The binder covers a stretch of β-strands on its target, an SRPBCC family protein from Bradyrhizobium, along with neighboring loops and helices. It is a 92-residue minibinder that meets this surface with its third and fourth helices and a C-terminal loop. All structures here are computed, and every verdict on binding comes from a prediction of the interface, not from an experiment.

Target sequence: MSKLEFVYVTYIETTPEKLWQALTDGDFTERYWFGHRIASDWNVGSLYRFTKGGAPHSEGEVLVSDPPKQLVYTFDGCTEESRRESTSRVTFDIEPSGKSVKLTVTHDDLDEGGVTYCDISGGWPIVLSGLKSLLENGRVLSVDLPQKAKETVDA

Starting binder: GFEKLLAEIKNDPLYPRVKEYYEEYKEFEELYKRGELSQEALIDLIDRTFDLNDKAKNPRVRAVLPVLYKMQMMLLDRAFPEKEGFFGISNN

Predicted complex (target, then binder):
Amino acid sequence: MSKLEFVYVTYIETTPEKLWQALTDGDFTERYWFGHRIASDWNVGSLYRFTKGGAPHSEGEVLVSDPPKQLVYTFDGCTEESRRESTSRVTFDIEPSGKSVKLTVTHDDLDEGGVTYCDISGGWPIVLSGLKSLLENGRVLSVDLPQKAKETVDA
Amino acid sequence: GFEKLLAEIKNDPLYPRVKEYYEEYKEFEELYKRGELSQEALIDLIDRTFDLNDKAKNPRVRAVLPVLYKMQMMLLDRAFPEKEGFFGISNN
Repeated sequence: MSKLEFVYVTYIETTPEKLWQALTDGDFTERYWFGHRIASDWNVGSLYRFTKGGAPHSEGEVLVSDPPKQLVYTFDGCTEESRRESTSRVTFDIEPSGKSVKLTVTHDDLDEGGVTYCDISGGWPIVLSGLKSLLENGRVLSVDLPQKAKETVDA
Repeated sequence: GFEKLLAEIKNDPLYPRVKEYYEEYKEFEELYKRGELSQEALIDLIDRTFDLNDKAKNPRVRAVLPVLYKMQMMLLDRAFPEKEGFFGISNN
């Protein structure tokens, strides 16, 4: 029935190849993705996963791998609750734009009313802003995360 | 279910290793039921399964191993619940 979509567009002063590396190399993702390291051979049909602190966190399947233009993979979440939701899809579209690159992140096939949509709609802007800062300035952003520990005091 | 997938690769050189990892998973599932499952031991199995998938060349094996991997991750999440979401910012 109804599936949700989240779209985020940003321009980053970098090259398509550097952006591809930042999306696919765990040494990069660990810096801007809250300590999560991505790993895969990045062939279509292959498993990818994130680990944090040496522990497996989430995983999915590579659907499209067309460096440095487009990466698509599945997303299943990382909790028992989120794994009961339908598999969603993440698309990274990378388009040269002068000396910059236009990155479009589309996260679709999301269940309405599930926990995953809230998680990713809050998370993508922070992750992607940190990615932009890392690639442009060599450092991630210092931001207050809307985490449970901070929000449970206010709630 | 998974036994049928496993049978499809019985002639592949990696079959004994995939079967071994599946048997370990079944043992860990029983240990979970008794409250005796070690998180570290399960993570070790998950890591070995991921590494085996990375080394596999046969497309049929590469189709089977992610299924086993997901089964192991479902057990990990059930036995040792993660309270935060993928981005580390979601709450319950």

Each mutant is made from the best design so far and compared with it. Swapped residues belong to the binder, and the residues they touch belong to the target.

The first mutant is Met73→Trp/Gly85→Pro/Phe86→Tyr. Met73, on helix 4, lies against Pro56, Glu59 and Arg83. In the loop, Gly85 grazes the target and Phe86 nestles among Trp33, Phe50, Ser58 and Phe75. The mutant scores far below the start and has no reliable binding pose. Added bulk, a stiffer loop or a buried hydroxyl could each be responsible.

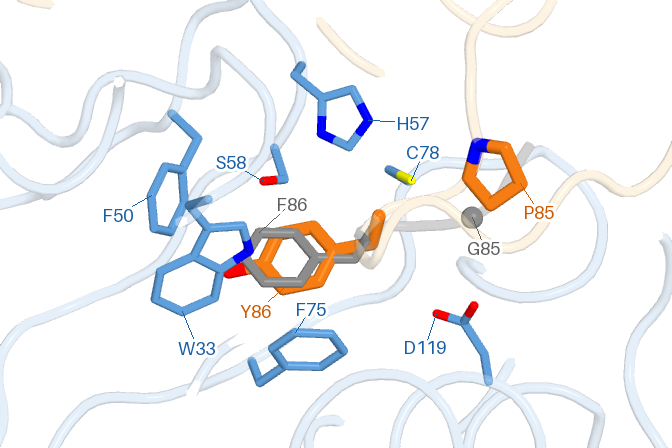
Phe86→Tyr and Gly85→Pro near target Trp33, Phe50 and Phe75, with old side chains gray, new ones orange and target residues blue. Each close-up shows one of several predicted models, with close polar atoms joined by dashes; the text goes by what most predictions agree on, which may be fewer bonds.

In Ile43→Asn/Asp47→Glu/Tyr69→Ile/Asp77→Glu, Ile43 of helix 3 starts out on Ala55 and Pro56, and Tyr69 of helix 4 on Leu47 and Glu59, hydrogen-bonded to Arg49. The aspartates pair with Arg49 and Arg83, respectively. The set is predicted to be harmless but is not kept. Glu47 preserves its salt bridge and reaches Pro56, perhaps offsetting the lost Arg83 bridge and tyrosine hydrogen bond.

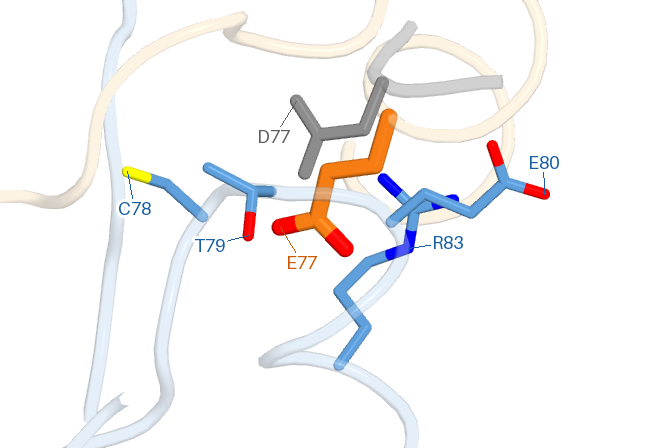
Asp77→Glu beside target Thr79 and Arg83.

Tyr69→Trp alone alters the ring that spans Leu47, Arg49 and Glu59. The swap is predicted to be very harmful, leaving no trustworthy pose. Since the smaller isoleucine was tolerated within a group, bulk is a likelier cause than loss of the hydroxyl.

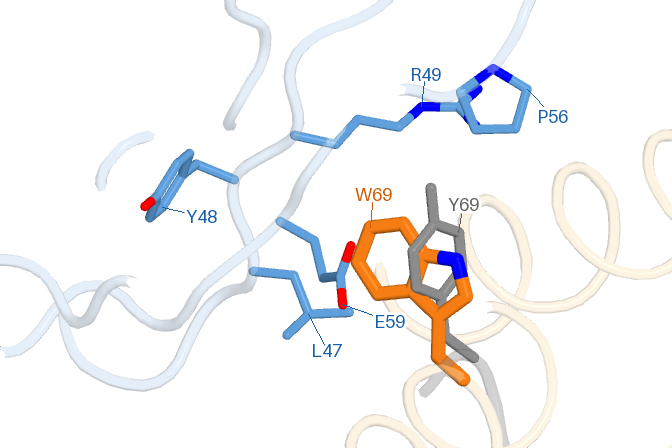
Tyr69→Trp among target Leu47, Arg49 and Glu59.

Glu82→Asp/Phe87→Glu/Gly88→Tyr/Asn92→Asp remodels the loop. Of these residues only Phe87 makes substantial contact, with a greasy patch including Trp33, Ile120, Trp124 and Val127. The mutant scores level with the start, which is retained. The pose shifts and Glu87 leaves the patch, but Tyr88 settles against Asp119, Pro146 and Lys148, and Asp92 pairs with Lys150, possibly compensating.

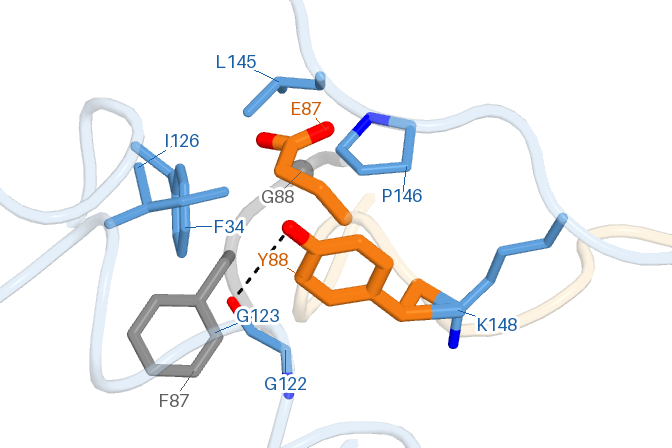
Phe87→Glu and Gly88→Tyr near target Gly123, Pro146 and Lys148, with the old binder laid onto the new pose.

Leu76→Phe enlarges a helix 4 residue that just brushes Pro56. It scores above the start and becomes the best design so far. The ring only skims Ala55 and Pro56, so the contacts do little to explain the gain.

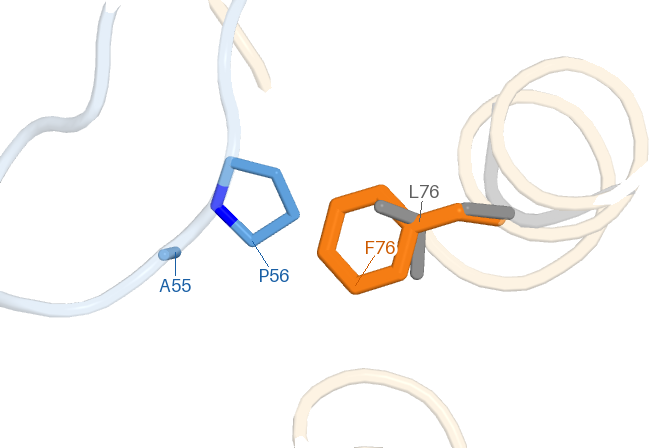
Leu76→Phe next to target Ala55 and Pro56.

Next door, Asp77→Phe replaces an acid that rests on Thr79 and pairs with Arg83. This swap is predicted to be harmful, although the ring touches His57, Cys78, Thr79 and Arg83. A large aromatic group may suit this partly polar spot too poorly to repay the lost salt bridge.

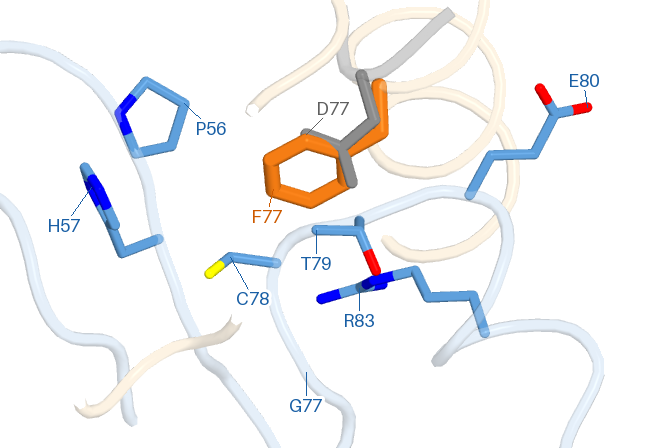
Asp77→Phe among target His57, Cys78, Thr79 and Arg83.

Arg62→Lys/Gly85→Gln/Phe87→Arg/Gly88→Glu alters a helix 4 residue bonded to Asp41 and Ser46, two glycines with little contact, and the ring on the Trp33 patch. The result scores below the best design so far. Lys62 keeps both bonds, but the pose moves and Arg87 abandons the patch. Unlike the earlier Tyr88, Glu88 offers little packing in return, which may account for the difference.

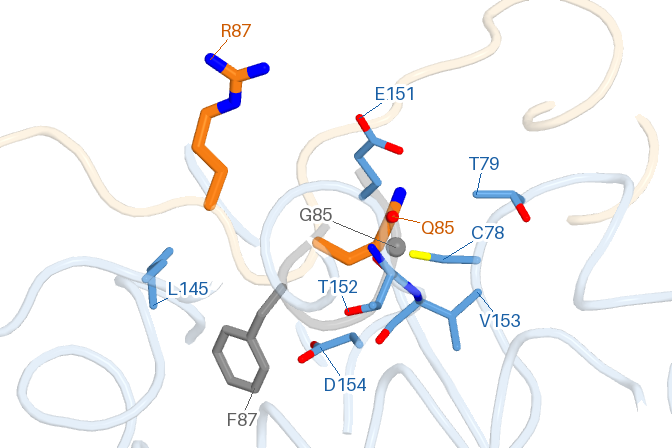
Phe87→Arg and Gly85→Gln near target Cys78, Leu145 and Asp154, with the old binder laid onto the new pose.

In Asp54→Lys/Pro66→Ile/Phe86→Met, the outgoing Asp54 of helix 3 sits near the like-charged Asp41, Pro66 of helix 4 grazes Leu47, and Phe86 contacts Trp33 and Phe75. The trio is predicted to be helpful and is carried forward. Lys54 removes the like-charge pairing, and Ile66 lies on Leu47 and Glu61. The flexible Met86 fits among Trp33, His36, Phe50, His57 and Ser58, with a backbone hydrogen bond to Trp33. Any of the three could contribute.

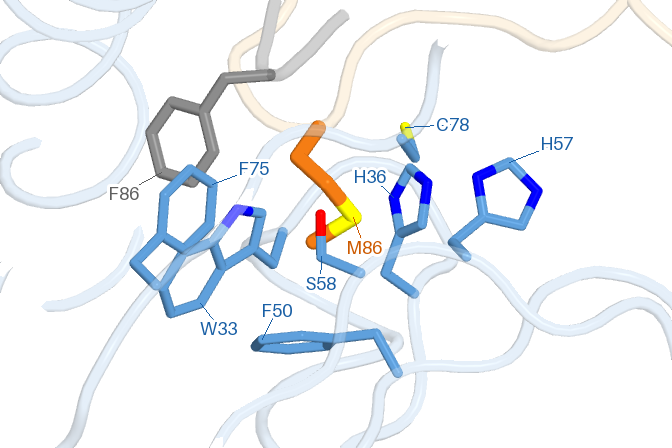
Phe86→Met among target Trp33, His36, Phe50 and His57.

Ile46→Leu/Asp77→Val/Glu82→Gln/Ile89→Tyr follows. Beforehand, Ile46 of helix 3 touches Pro56 and Asp77 pairs with Arg83; in the loop, Glu82 has no stable partner and Ile89 meets Asp119 and Pro146. The mutant scores above its parent and replaces it. Leu46 makes only light contact, but Val77 lies against Cys78, Thr79, Glu80 and Arg83, Gln82 finds His57, and Tyr89 extends to Gln147 and Lys148. Broader packing apparently outweighs a salt bridge.

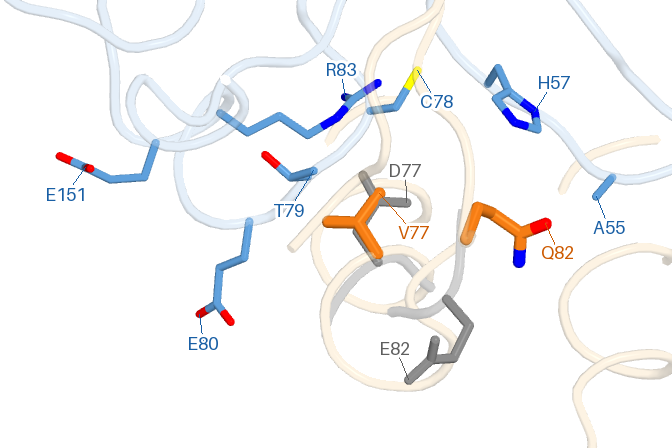
Asp77→Val and Glu82→Gln near target His57, Thr79 and Arg83.

Asn53→Leu/Met73→Tyr/Val77→Asp/Met86→Asn changes a helix 3 residue hydrogen-bonded to the Leu47 backbone, along with side chains that cover Pro56, Thr79 and the Trp33 pocket, respectively. The combination is predicted to be harmful. Leu53 loses its hydrogen bond, while Tyr73 and Asn86 gain some and Asp77 regains Arg83. Asn86, however, gives up most of the methionine's aromatic neighbors, probably a poor trade.

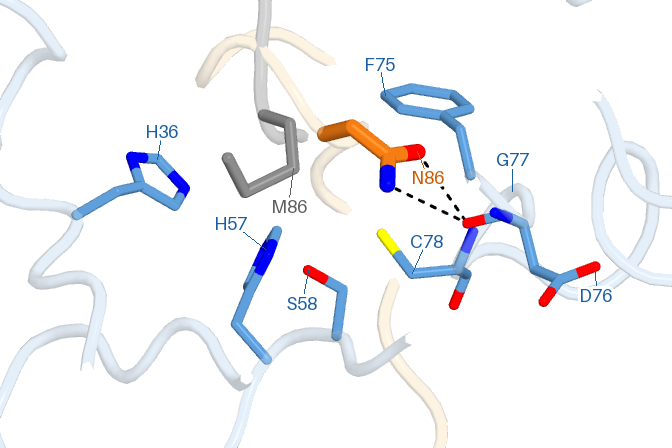
Met86→Asn near target Phe75, Asp76 and Cys78.

Val77→Asp/Met86→Phe/Tyr89→Ile returns three starting residues to the sites by Thr79, Trp33 and Pro146. It scores below the best design so far. The Arg83 bridge comes back, but Phe86 misses His57, Ser58 and Cys78, and Ile89 touches only Pro146. This supports the newer residues as a set, without singling one out.

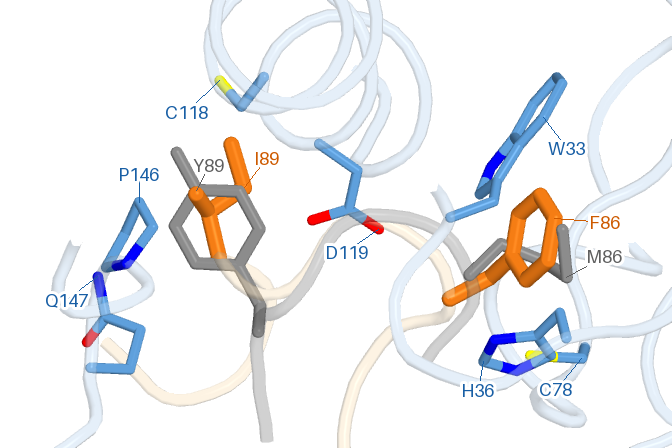
Met86→Phe and Tyr89→Ile near target Trp33, His36 and Pro146.

With Met73→Leu/Val77→Glu/Asn91→Ile, the residues replaced are two that pack against Arg83 and a loop asparagine that brushes Thr79. These swaps are predicted to be harmful. Leu73 exchanges Arg83 for His57 and Ser58, and Ile91 finds no partner. Glu77 pairs with Arg83 but leaves Thr79 and Glu80, again suggesting that this bridge does not make up for lost packing.

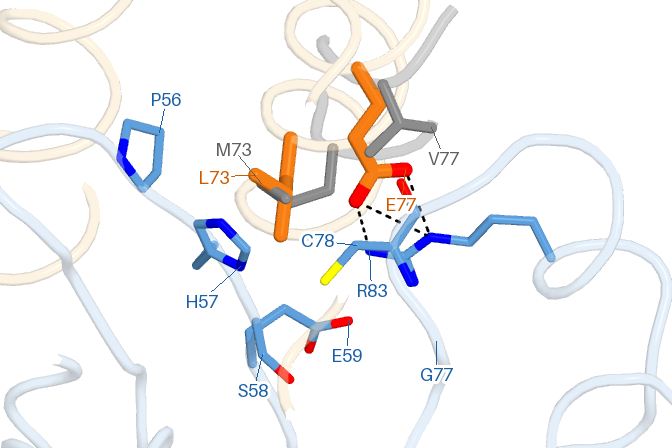
Met73→Leu and Val77→Glu near target Pro56, Cys78 and Arg83.

Asp47→Ser/Phe50→Lys/Lys54→Asp/Tyr89→Lys involves the partner of Arg49, a helix 3 ring spread over Ala39, Leu47, Tyr48 and Arg49, the neighbor of Asp41, and the tyrosine on Pro146. The mutant scores below its parent, and several causes are plausible. The salt bridge disappears, Lys50 brings positive charge beside Arg49, Asp54 again faces an acid, and Lys89 loses contact.

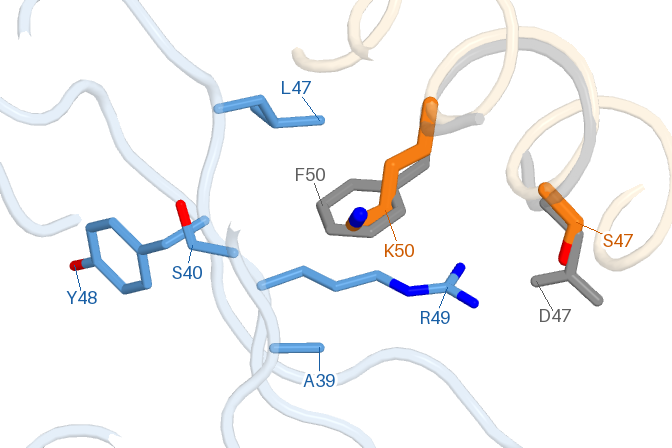
Phe50→Lys and Asp47→Ser by target Ala39, Leu47 and Arg49.

In Ile43→Tyr/Asp47→His/Asn53→Lys/Lys70→Arg, the first three residues contact Pro56, Arg49 and Leu47, respectively, while Lys70 of helix 4 pairs with Glu59 and Asp76. The set is predicted to be very harmful. Tyr43 bonds to Arg49 and Lys53 to Glu61, but His47 has no partner, Arg70 drops Glu59, and packing on Leu47 thins. The new polar contacts seem to come at the expense of the fit along the strands.

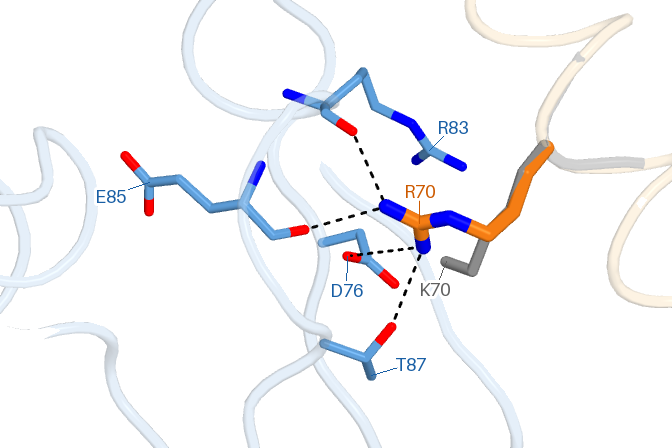
Lys70→Arg near target Asp76, Arg83 and Glu85, with the old binder laid onto the new pose.

Leu46→Phe/Ile66→Trp/Phe76→Met/Glu84→Lys changes two residues near Pro56, the isoleucine on Leu47 and Glu61, and a loop acid paired with Lys52. It scores far below the best design so far. Phe46 and Met76 both touch Pro56, and Trp66 adds Glu59 and Gly60. Yet the Lys52 bridge is gone and the binder's Met86 no longer packs against Trp33. Crowding and charge reversal are both suspects.

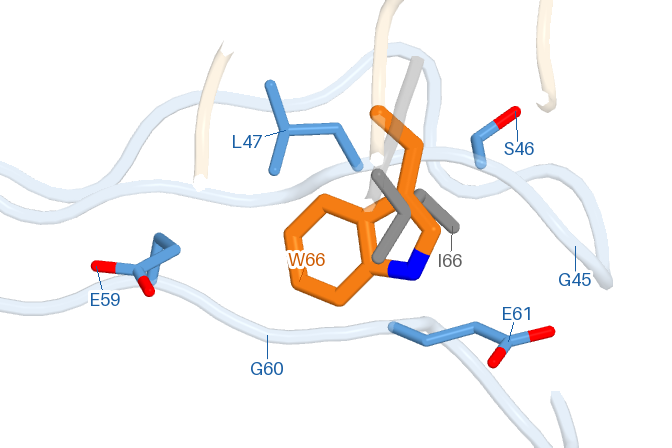
Ile66→Trp over target Leu47, Glu59 and Glu61.

Val77→Ala trims the side chain lying against Cys78, Thr79, Glu80 and Arg83. The swap is predicted to be harmless, with no gain, so valine stays. Ala77 retains Thr79 and Glu80, implying that valine's extra contacts matter little.

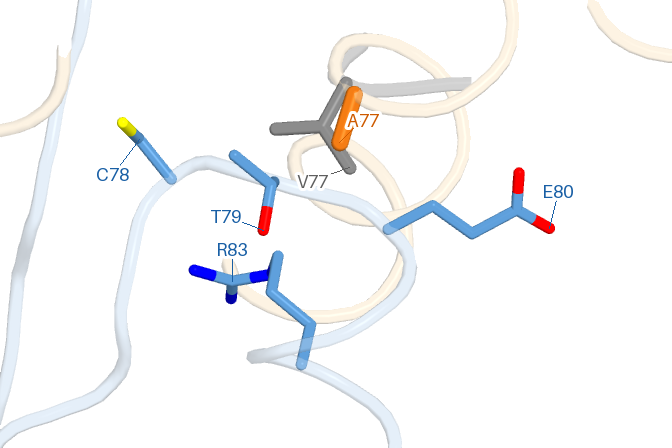
Val77→Ala beside target Thr79 and Glu80.

The best design overall carries Ile46→Leu/Asp54→Lys/Pro66→Ile/Leu76→Phe/Asp77→Val/Glu82→Gln/Phe86→Met/Ile89→Tyr. It scores far above the start, and its interface is predicted with confidence.

Final binder: GFEKLLAEIKNDPLYPRVKEYYEEYKEFEELYKRGELSQEALIDLLDRTFDLNKKAKNPRVRAVLIVLYKMQMMLFVRAFPQKEGMFGYSNN

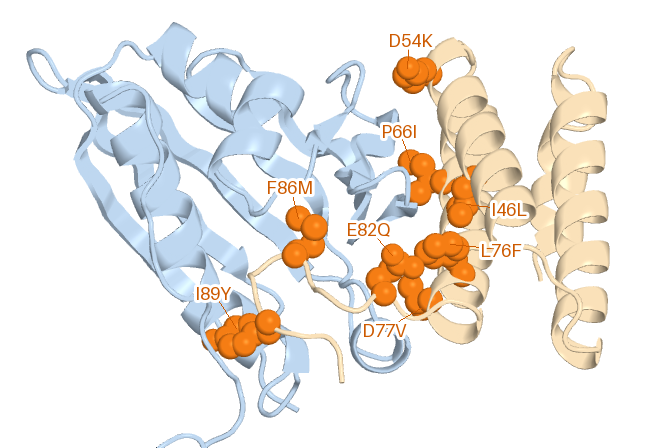
The final complex, with the target pale blue, the binder pale orange and side chains that differ from the start as orange spheres.

Against this target, the predictions favor close-fitting, largely nonpolar side chains. On the binder's helices, Phe50, Ile66 and Tyr69 cover target Leu47, while Ile43, Met73 and Phe76 cover target Pro56. Position 77 does well with a small nonpolar residue. In the binder's loop, Met86 and Phe87 fill the hydrophobic region around target Trp33, and Tyr89 lies along target Pro146. Binder Asp47, Lys70 and Glu84 supply complementary charges for target Arg49, Glu59 and Asp76, and Lys52, respectively.

The clearest things to avoid are tryptophan at 69 and phenylalanine at 77, each predicted to be harmful alone. Evidence from grouped swaps, which is less certain, also argues against large rings at 66 and 73, an acid at 54, and trading the loop's packing for polar side chains.